Designing an antibody Fv against a Flavobacterium helix-turn-helix protein

The target was a helix-turn-helix protein from Flavobacterium, whose residues carry no prefix here: MTNQQLNVGAILTNYIEAKRIRRAALARKMGILLQSLLSYQKKASLQTDKLWELSHALEHNFFADIANQLPTKYTTTINAQAESQQKIADLELEIEKLKIEKEVLMDIVKAKL

The starting Fv, numbered sequentially along its heavy (H:) and light (L:) chains, was: VH: QVQLVQSGAEVKKPGASVKVSCKASGYTFTEYLIQWVRQAPGQGLEWMGEIHPKNGFTEYTENFKDRVTMTRDTSTSTVYMELSSLRSEDTAVYYCARLEFNLYRYFYFDVWGQGTLVTVSS VL: DIQMTQSPSSLSASVGDRVTITCGASENINDYLNWYQQKPGKAPKLLIYGADNLEDGVPSRFSGSGSGTDFTLTISSLQPEDFATYYCQNDEDSLFTFGQGTKVEIK

The predicted pose of the binder on its target:
């Protein structure tokens, strides 16, 4: 059993303070009372629809912040590691193509000196 | 061009209600809150409250919360302010204004409607 | 609620004069203060936001300064079109309060 407790309010508060977000502006963007937003910051847990709205209003994935506290060995429905490895492979291929192109261009520049 | 166009002047008797419209154009209506401000003859500006057009959320000042209702119609990009139980001291020009802000910056009213005179007389 | 007090209530000045209007807040509002200009029969127009940021299209003779509780609007060289009433506005919290206004008359 882990002794770590999820504290969504602390995650939210830390993000607001780190980004220097005006709480009155966030409340207005969400269409809620400022007091409601203040109460979210004090709670260890939040309904997922409220966290969803916060994530969209701030363009920040709070669900990923929570998920990253779970062990990486836990399964997911979408295999994000396989998708990331495929993207890395694609990017490595593009980097190699660009290196070849750069070498060709540099050879052209050197020939003209 | 960003515009707020208000409905025409109204004359009302004490105890009646008035509903002023404010039609927005030139921007995405649901992205900006609309403010209501009134100005009695020869007097200053008094903020009454605001409406969020996307979800209809409203906030009113204590002075008006019992008598004011703000609504919107997203299909016509129009907000409405209804003031009930009118008194002679409610005679004023009523303005709508758009709130400009972002999460980190200042709040200010960047676009105003032309104003609607409401006269309350016997 | 935060009260906003402007001074003076009215003034008369000549074209070319330097005009200074002050605005005091009952509590610290940092730099969350706006200035509006209103000409007779017209809606207010934003001049300055965040105490000292000039709105696009506003002439550079207008400037703002201050923070905390004491704020100033300055017109460096008054022009005939500057005849108007000027309002400060607190934007620190969810309540927007205006000063009572300062009427500037041209001699």
């Amino acid at each position: 059993m882990t002794n770590q407790q999820l504290n969504v309010g602390a995650i939210l508060t830390n993000y607001i303070e780190a980004k220097r977000i005006r709480r009155a502006a966030l409340a207005r963007k969400m269409g809620i009372l400022l007091q409601s937003l203040l109460s979210y910051q004090k709670k260890a847990s939040l309904q997922t629809d409220k966290l969803w709205e916060l994530s969209h209003a701030l363009e920040h994935n709070f669900f990923a912040d929570i998920a990253n506290q779970l062990p990486t060995k836990y399964t997911t429905t979408i295999n994000a590691q396989a998708e990331s490895q495929q993207k890395i492979a694609d990017l490595e291929l593009e980097i190699e193509k660009l290196k070849i192109e750069k070498e060709v261009l540099m050879d052209i520049v050197k020939a003209k000196l | 061009q960003v515009q707020l166009v208000q409905s025409g002047a109204e004359v009302k008797k004490p105890g009646a209600s008035v509903k002023v419209s404010c039609k927005a154009s030139g921007y995405t209506f649901t992205e900006y809150l609309i403010q209501w401000v009134r100005q009695a003859p020869g007097q200053g500006l008094e903020w009454m409250g605001e409406i969020h057009p996307k979800n209809g959320f409203t906030e009113y000042t204590e002075n008006f919360k019992d008598r004011v209702t703000m609504t919107r119609d997203t299909s016509t990009s129009t907000v409405y302010m209804e003031l009930s139980s009118l008194r002679s001291e409610d005679t004023a020009v009523y303005y709508c204004a758009r709130l400009e802000f972002n999460l980190y910056r200042y709040f200010y009213f960047d676009v105003w409607g032309q104003g609607t005179l409401v006269t309350v007389s016997s | 609620d935060i009260q906003m007090t402007q001074s003076p209530s009215s003034l008369s000045a000549s074209v070319g004069d330097r005009v200074t209007i002050t605005c005091g807040a009952s509590e610290n509002i940092n730099d969350y203060l706006n200035w509006y200009q209103q000409k007779p029969g017209k809606a207010p127009k934003l001049l300055i936001y965040g105490a000292d940021n000039l709105e696009d299209g506003v002439p550079s003779r207008f400037s703002g300064s201050g923070s905390g509780t004491d704020f100033t609007l300055t017109i460096s060289s008054l022009q005939p079109e500057d005849f108007a009433t000027y309002y400060c506005q607190n934007d620190e919290d969810s309540l927007f309060t205006f000063g009572q206004g300062t009427k500037v008359e041209i001699k």

All structures and shifts in binding described here were computed from modelled complexes, not measured.

The first step changed L:serine 94 to glutamate and was predicted to be neutral. Both residues hydrogen-bonded to the target's Arg28 through their own backbone, an interaction that needs no particular side chain. The glutamate formed no salt bridge, and although H:Asn55 gained a hydrogen bond to the backbone of Gly31, the starting design remained the best so far.

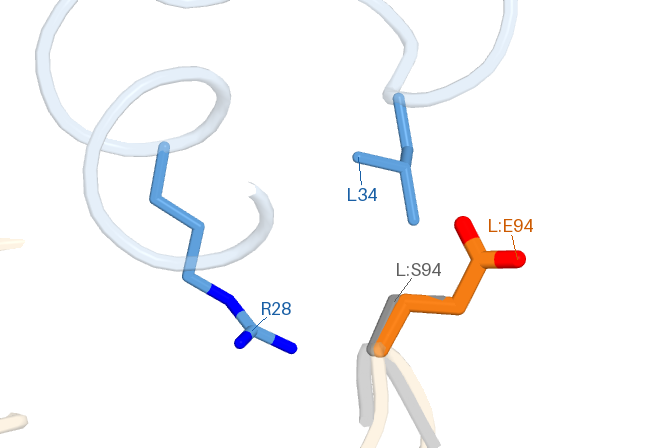
L:Serine 94 to glutamate near Arg28 and Leu34, with the old side chain in gray, the new one in orange and target residues in blue. Only one of the repeated predictions is pictured each time, with dashes for its possible hydrogen bonds; a bond that most other predictions lack is treated as absent in the text.

The second step combined H:histidine 52 to arginine, H:leucine 99 to glutamate, L:aspartate 93 to asparagine and L:phenylalanine 96 to tyrosine. It was predicted to be strongly deleterious, and no reliable complex could be modelled. H:His52 had hydrogen-bonded to the backbone of Arg28 and Lys29, and L:Phe96 had packed against Arg28, while the other two residues only grazed the target. A long, positive arginine may have been ill suited to this basic patch, but no single change could be blamed.

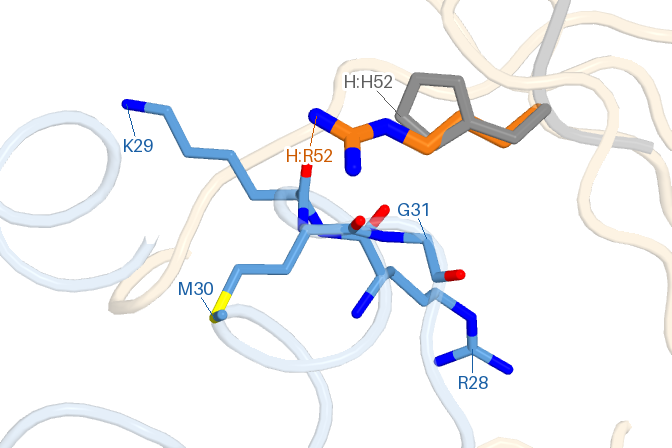
H:Histidine 52 to arginine, overlaid on the earlier design's pose, with Arg28, Lys29, Met30 and Gly31.

Next came H:phenylalanine 57 to leucine, H:arginine 105 to threonine, L:glutamate 92 to leucine and L:serine 94 to glutamate. Together they were predicted to be beneficial, and all were carried forward in a new best design so far. H:Leu57 covered Gly31, Ile32 and Leu33 as the ring had done, and H:Thr105 and L:Leu92 preserved the backbone hydrogen bonds to Arg22. L:Glu94 kept its bond to Arg28 and also leaned against Leu34. Nearby, H:Asn55 bonded to the backbone of Gly31 and the backbone of L:Asp93 bonded to Arg28, while H:Glu50 lost its packing against Arg28. Removing a positive charge near Arg22 may have helped, though the credit belonged to the set.

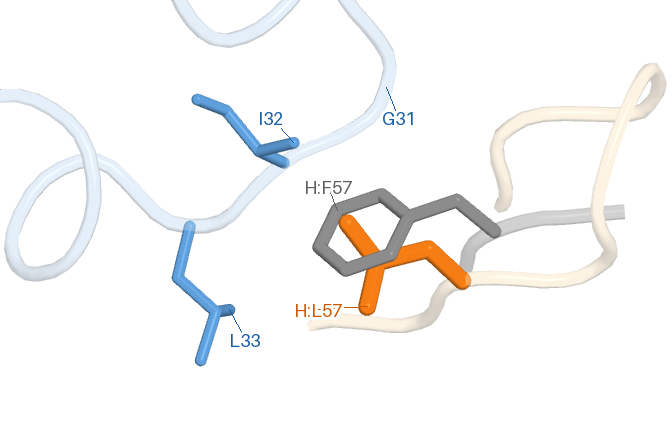
H:Phenylalanine 57 to leucine beside Gly31, Ile32 and Leu33.

The fourth step changed H:leucine 103 to tyrosine, H:phenylalanine 107 to aspartate, L:aspartate 93 to serine and L:glutamate 94 to lysine. The combination was predicted to be severely deleterious and left the binding mode uncertain. H:Leu103, in CDR-H3, had nestled among Ile21, Ala25, Leu26 and Lys29, and H:Phe107 had lain across Arg22, Ala24, Ala25 and Arg28. The variant altered both hydrophobic contacts and turned a negative charge near Arg28 into a positive one, any of which could have been costly.

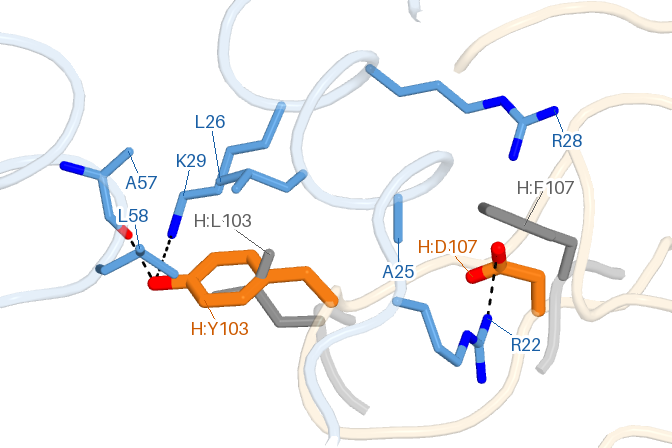
H:Leucine 103 to tyrosine and H:phenylalanine 107 to aspartate, with target residues including Arg22, Ala25, Leu26 and Arg28.

In the fifth step, H:leucine 103 to valine, H:tyrosine 106 to threonine, H:phenylalanine 107 to leucine and L:tyrosine 32 to valine were jointly predicted to be strongly deleterious. No dependable pose emerged. All the replaced residues had bordered Arg22, with L:Tyr32 packed against it and H:Tyr106 only brushing it. Every new side chain was smaller, so the variant may have left too little surface to enclose the arginine and the adjoining helix.

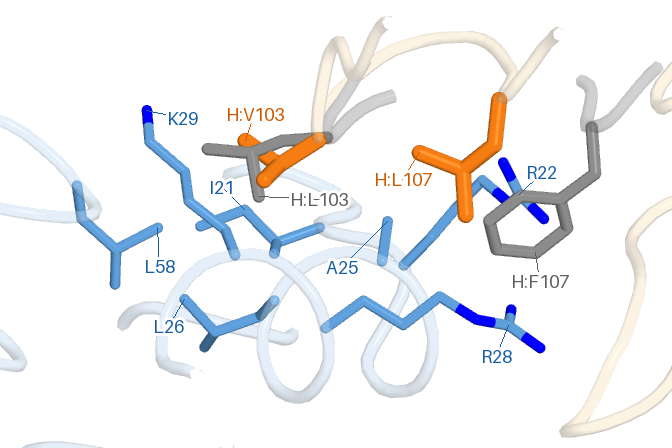
H:Leucine 103 to valine and H:phenylalanine 107 to leucine, with target residues including Ile21, Arg22, Ala25 and Arg28.

The sixth step brought H:asparagine 55 to threonine, H:phenylalanine 101 to leucine, H:leucine 103 to glutamine and L:tyrosine 32 to lysine. This set was predicted to be highly deleterious, with no trustworthy placement of the Fv. H:Asn55 had bonded to Gly31, and H:Phe101 had rested on Ala25, Arg28 and Lys29. A polar amide at the hydrophobic H:103 site and a lysine facing Arg22 were both plausible liabilities, but their effects could not be separated.

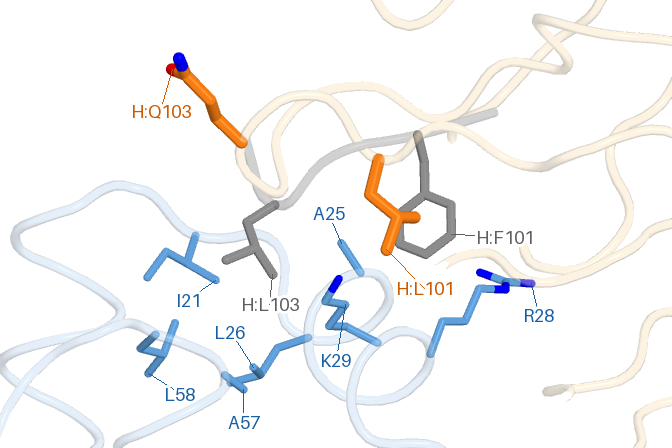
H:Leucine 103 to glutamine and H:phenylalanine 101 to leucine, with target residues including Ala25, Leu26, Arg28 and Lys29.

Changing only L:phenylalanine 96 to aspartate, in the seventh step, was predicted to be strongly deleterious. The ring had packed against Arg28, and without it the complex could not be modelled with confidence. Although aspartate complements arginine in charge, arginine also has an aliphatic stem and a flat guanidinium group that pack well against aromatic rings. A short carboxylate presumably could not replace that surface.

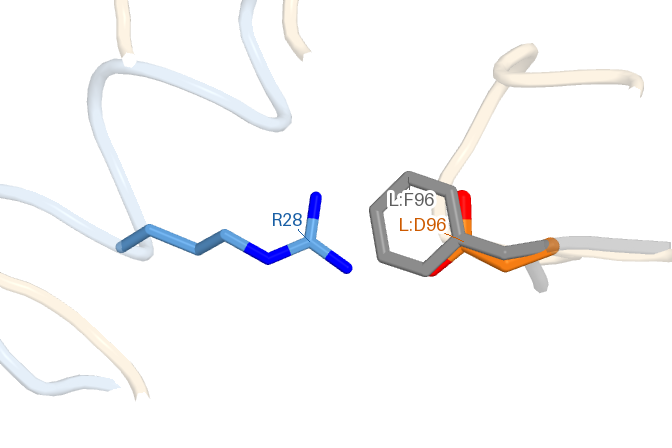
L:Phenylalanine 96 to aspartate beside Arg28, overlaid on the earlier design's pose.

The eighth step, H:tyrosine 104 to methionine, was predicted to be deleterious. The tyrosine had packed only against Ile21, whereas the methionine also reached Ala25, Leu26 and Lys29 and made a backbone-to-backbone hydrogen bond with Arg22. These were the partners of H:Leu103, which suggested that the loop had shifted. H:Glu50 regained its packing on Arg28 and L:Asp93 formed a salt bridge with Arg22, but H:Leu57 lost Ile32 and Leu33, and the hydrogen bond from H:His52 moved from Arg28 to Lys29. The local gains apparently did not repay the disturbance elsewhere.

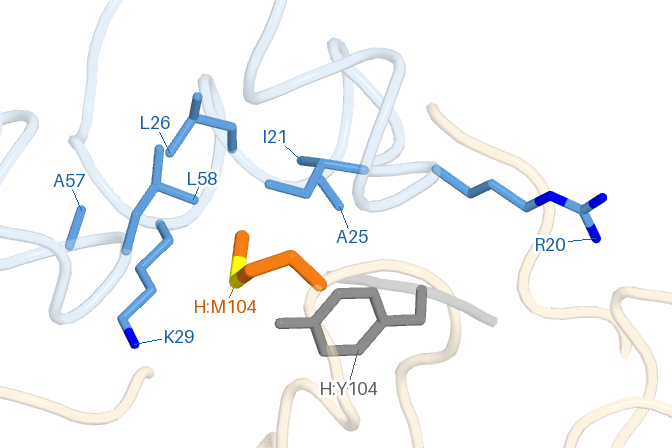
H:Tyrosine 104 to methionine, with target residues including Ile21, Ala25, Leu26 and Lys29.

The ninth step changed H:phenylalanine 107 to methionine. It was predicted to be beneficial and was added to the best design so far. Methionine retained the packing on Ala25 and Arg28 but gave up that on Arg22 and Ala24, and H:Leu103 lost its contact with Ile21. A shorter list of contacts did not explain the gain, although a flexible nonpolar chain may have fitted against the helix more easily than a rigid ring.

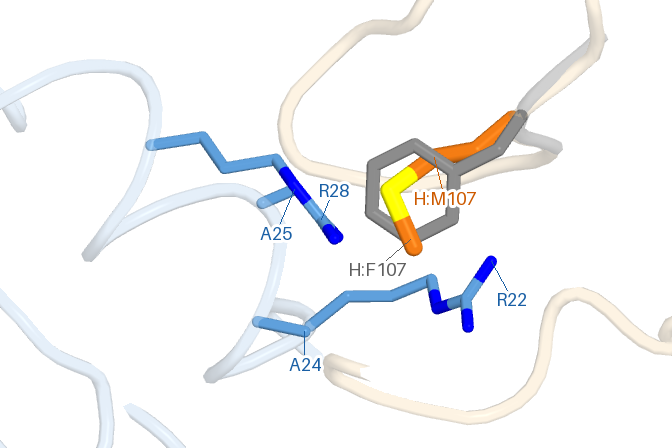
H:Phenylalanine 107 to methionine among Arg22, Ala24, Ala25 and Arg28.

H:Leucine 33 to aspartate, the tenth step, was predicted to be severely deleterious and produced no convincing complex. This CDR-H1 leucine had packed against Arg28. As at L:96, the arginine seemed to need a nonpolar wall more than another acid, perhaps because H:Glu50 already supplied its salt bridge.

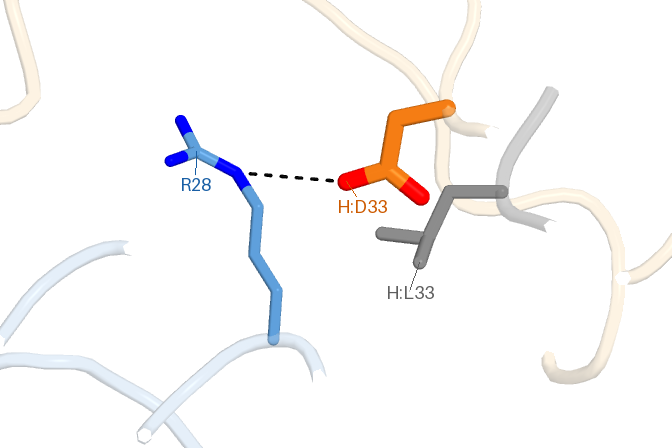
H:Leucine 33 to aspartate beside Arg28.

The eleventh step joined H:leucine 57 to phenylalanine, H:methionine 107 to glutamate, L:aspartate 91 to glutamate and L:glutamate 94 to serine, and was predicted to be strongly deleterious. H:Glu107 still touched Ala25 and formed salt bridges with Arg22 and Arg28. L:Glu91 kept the backbone hydrogen bond and salt bridge that the aspartate had by then made with Arg22, and H:Phe57 added Gly31 to its contacts. However, L:Ser94 no longer reached Leu34, and H:Asn55 lost its bond to Gly31. The cost of stripping water from the new carboxylate may have outweighed its salt bridges, though the other changes could have contributed.

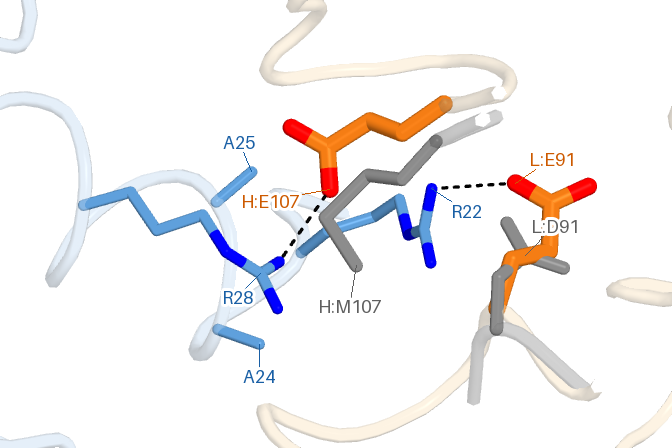
H:Methionine 107 to glutamate and L:aspartate 91 to glutamate, with Arg22, Ala24, Ala25 and Arg28.

For the twelfth step, H:glutamate 59 to methionine, the predicted effect was neutral. The glutamate had grazed Leu33, and the methionine merely grazed Arg28 instead. Neither side chain appeared to do much at this edge of the interface, and the glutamate was retained.

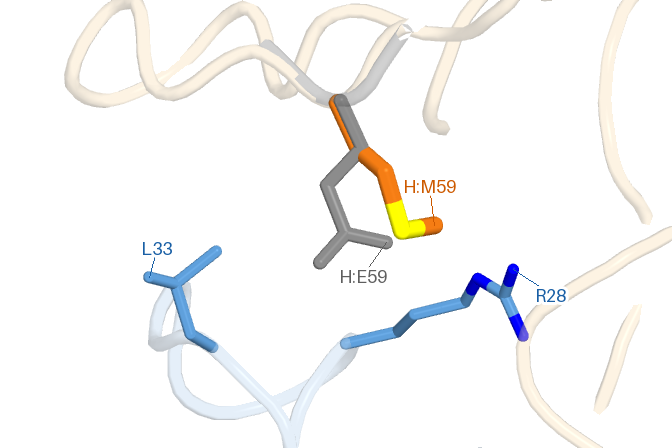
H:Glutamate 59 to methionine near Arg28 and Leu33.

The thirteenth step made the changes H:asparagine 55 to tyrosine, H:glutamate 59 to lysine, L:aspartate 91 to tyrosine and L:glutamate 94 to histidine. They were predicted to be highly deleterious, and the pose became unreliable. The replaced side chains had provided the hydrogen bond to Gly31, a salt bridge to Arg22 and the packing on Leu34. Exchanging acids for rings and a lysine probably suited the basic surface poorly, but the individual costs were unknown.

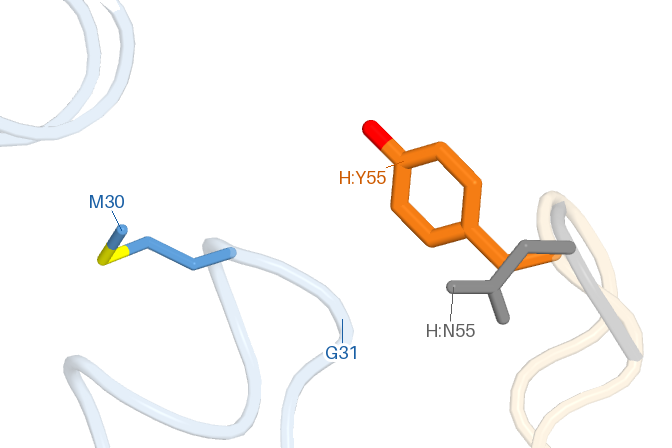
H:Asparagine 55 to tyrosine, overlaid on the earlier design's pose, with Met30 and Gly31.

In the fourteenth step, H:leucine 99 to tyrosine was predicted to be strongly deleterious, leaving no well-defined complex. The leucine had only skimmed Arg28 in the starting design but now packed against it. The larger, rigid ring may have crowded the space that held the arginine.

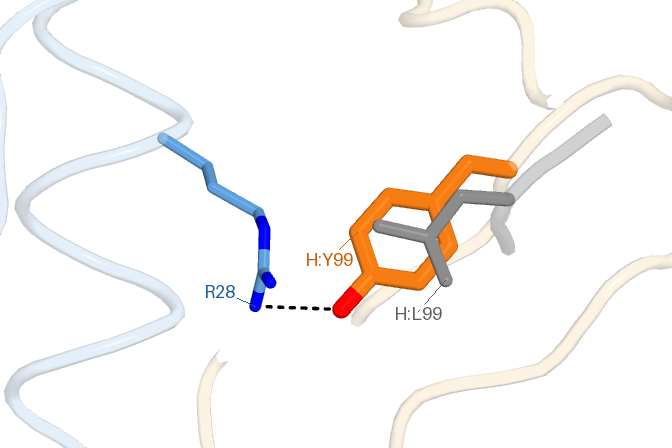
H:Leucine 99 to tyrosine beside Arg28.

The fifteenth step took H:leucine 103 to phenylalanine, a change predicted to be severely deleterious. Leucine had packed against Ala25, Leu26 and Lys29 while its backbone paired with that of Arg22. Phenylalanine made none of these contacts and only brushed Lys19. In the altered pose, H:Leu57 lost Ile32 and Leu33 and H:Met107 lost Arg28, although H:Glu31 and H:His52 gained hydrogen bonds to Lys29 and H:Glu50 packed on Arg28. Hydrophobicity alone was apparently not enough. Since the variants carrying tyrosine, valine and glutamine had also fared badly, the site seemed to favor the particular shape of leucine.

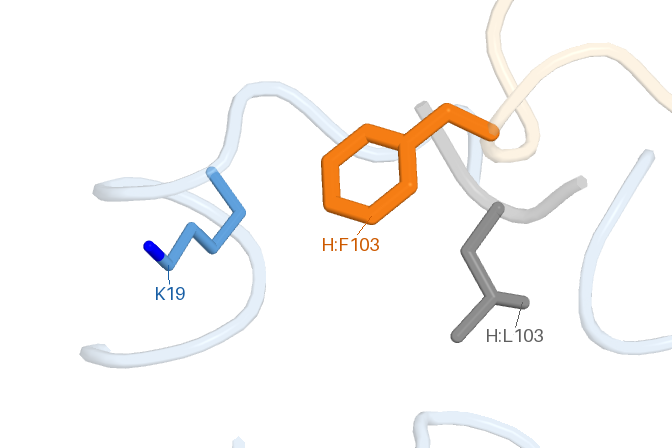
H:Leucine 103 to phenylalanine with Lys19, showing the earlier binder overlaid on the new pose.

The sixteenth step changed L:aspartate 31 to isoleucine in CDR-L1. This was predicted to be beneficial, and the variant became the best design so far. Neither residue made a persistent contact with the target, so the contacts offered no explanation. An indirect effect on the loop bearing L:Tyr32 was possible.

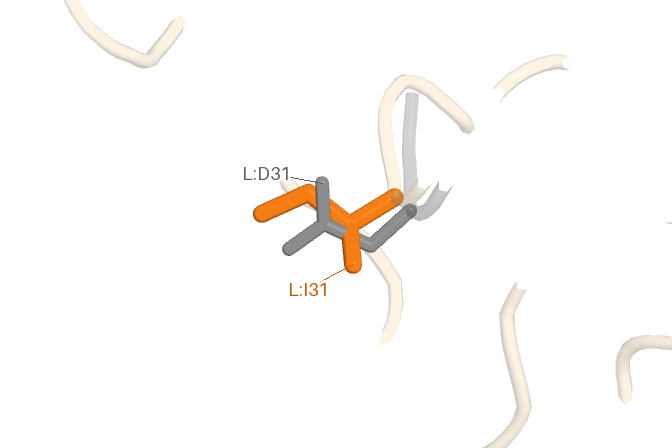
L:Aspartate 31 to isoleucine, with no target residue close enough to be drawn.

L:Aspartate 93 to serine, the seventeenth step, was predicted to be neutral. The hydrogen bond to Arg28 came from the backbone and survived the change, which suggested that the carboxylate was dispensable. The change was not carried forward.

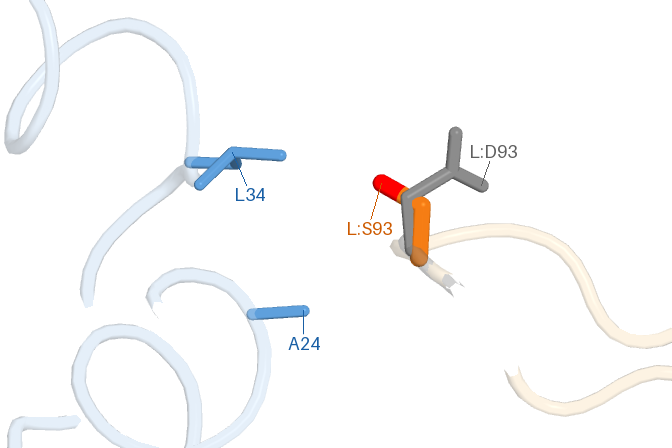
L:Aspartate 93 to serine near Ala24 and Leu34.

The best design overall was that of the sixteenth step, carrying H:Leu57, H:Thr105, H:Met107, L:Ile31, L:Leu92 and L:Glu94. It had a confidently modelled interface and was predicted to be a large improvement on the start. Its sequence was: VH: QVQLVQSGAEVKKPGASVKVSCKASGYTFTEYLIQWVRQAPGQGLEWMGEIHPKNGLTEYTENFKDRVTMTRDTSTSTVYMELSSLRSEDTAVYYCARLEFNLYTYMYFDVWGQGTLVTVSS VL: DIQMTQSPSSLSASVGDRVTITCGASENINIYLNWYQQKPGKAPKLLIYGADNLEDGVPSRFSGSGSGTDFTLTISSLQPEDFATYYCQNDLDELFTFGQGTKVEIK

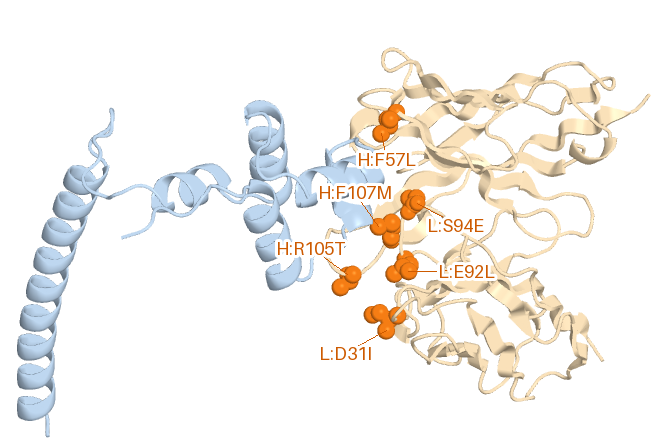
The whole final complex, with the target in pale blue, the binder in pale orange and side chains that differ from the start as orange spheres.

The predictions favored a binder that gripped Arg22 and Arg28 and covered the helix between them. Around Arg28 they favored nonpolar side chains of suitable size, namely H:Leu33, H:Leu99, H:Phe101, H:Met107 and L:Phe96, with H:Glu50 as the salt-bridge partner. Arg22 was held by the ring of L:Tyr32, the carboxylate of L:Asp91 and a set of backbone hydrogen bonds. Leucine was preferred at H:103, against Ala25, Leu26 and Lys29, with H:Tyr104 on Ile21. Farther along, the polar H:His52 and H:Asn55 bonded to the target's backbone, and the hydrophobic H:Leu57 covered Ile32 and Leu33.

There was room to vary side chains at the peripheral H:59 and at H:105, L:92, L:93 and L:94, which bonded through their backbone. The predictions argued against acids at H:33 and L:96, larger rings at H:99 and H:103, and methionine at H:104. Added positive charges and acids at H:107 also looked unfavorable, though they were tried only in combination. Basic as this surface was, the models favored close nonpolar packing around its arginines over additional salt bridges.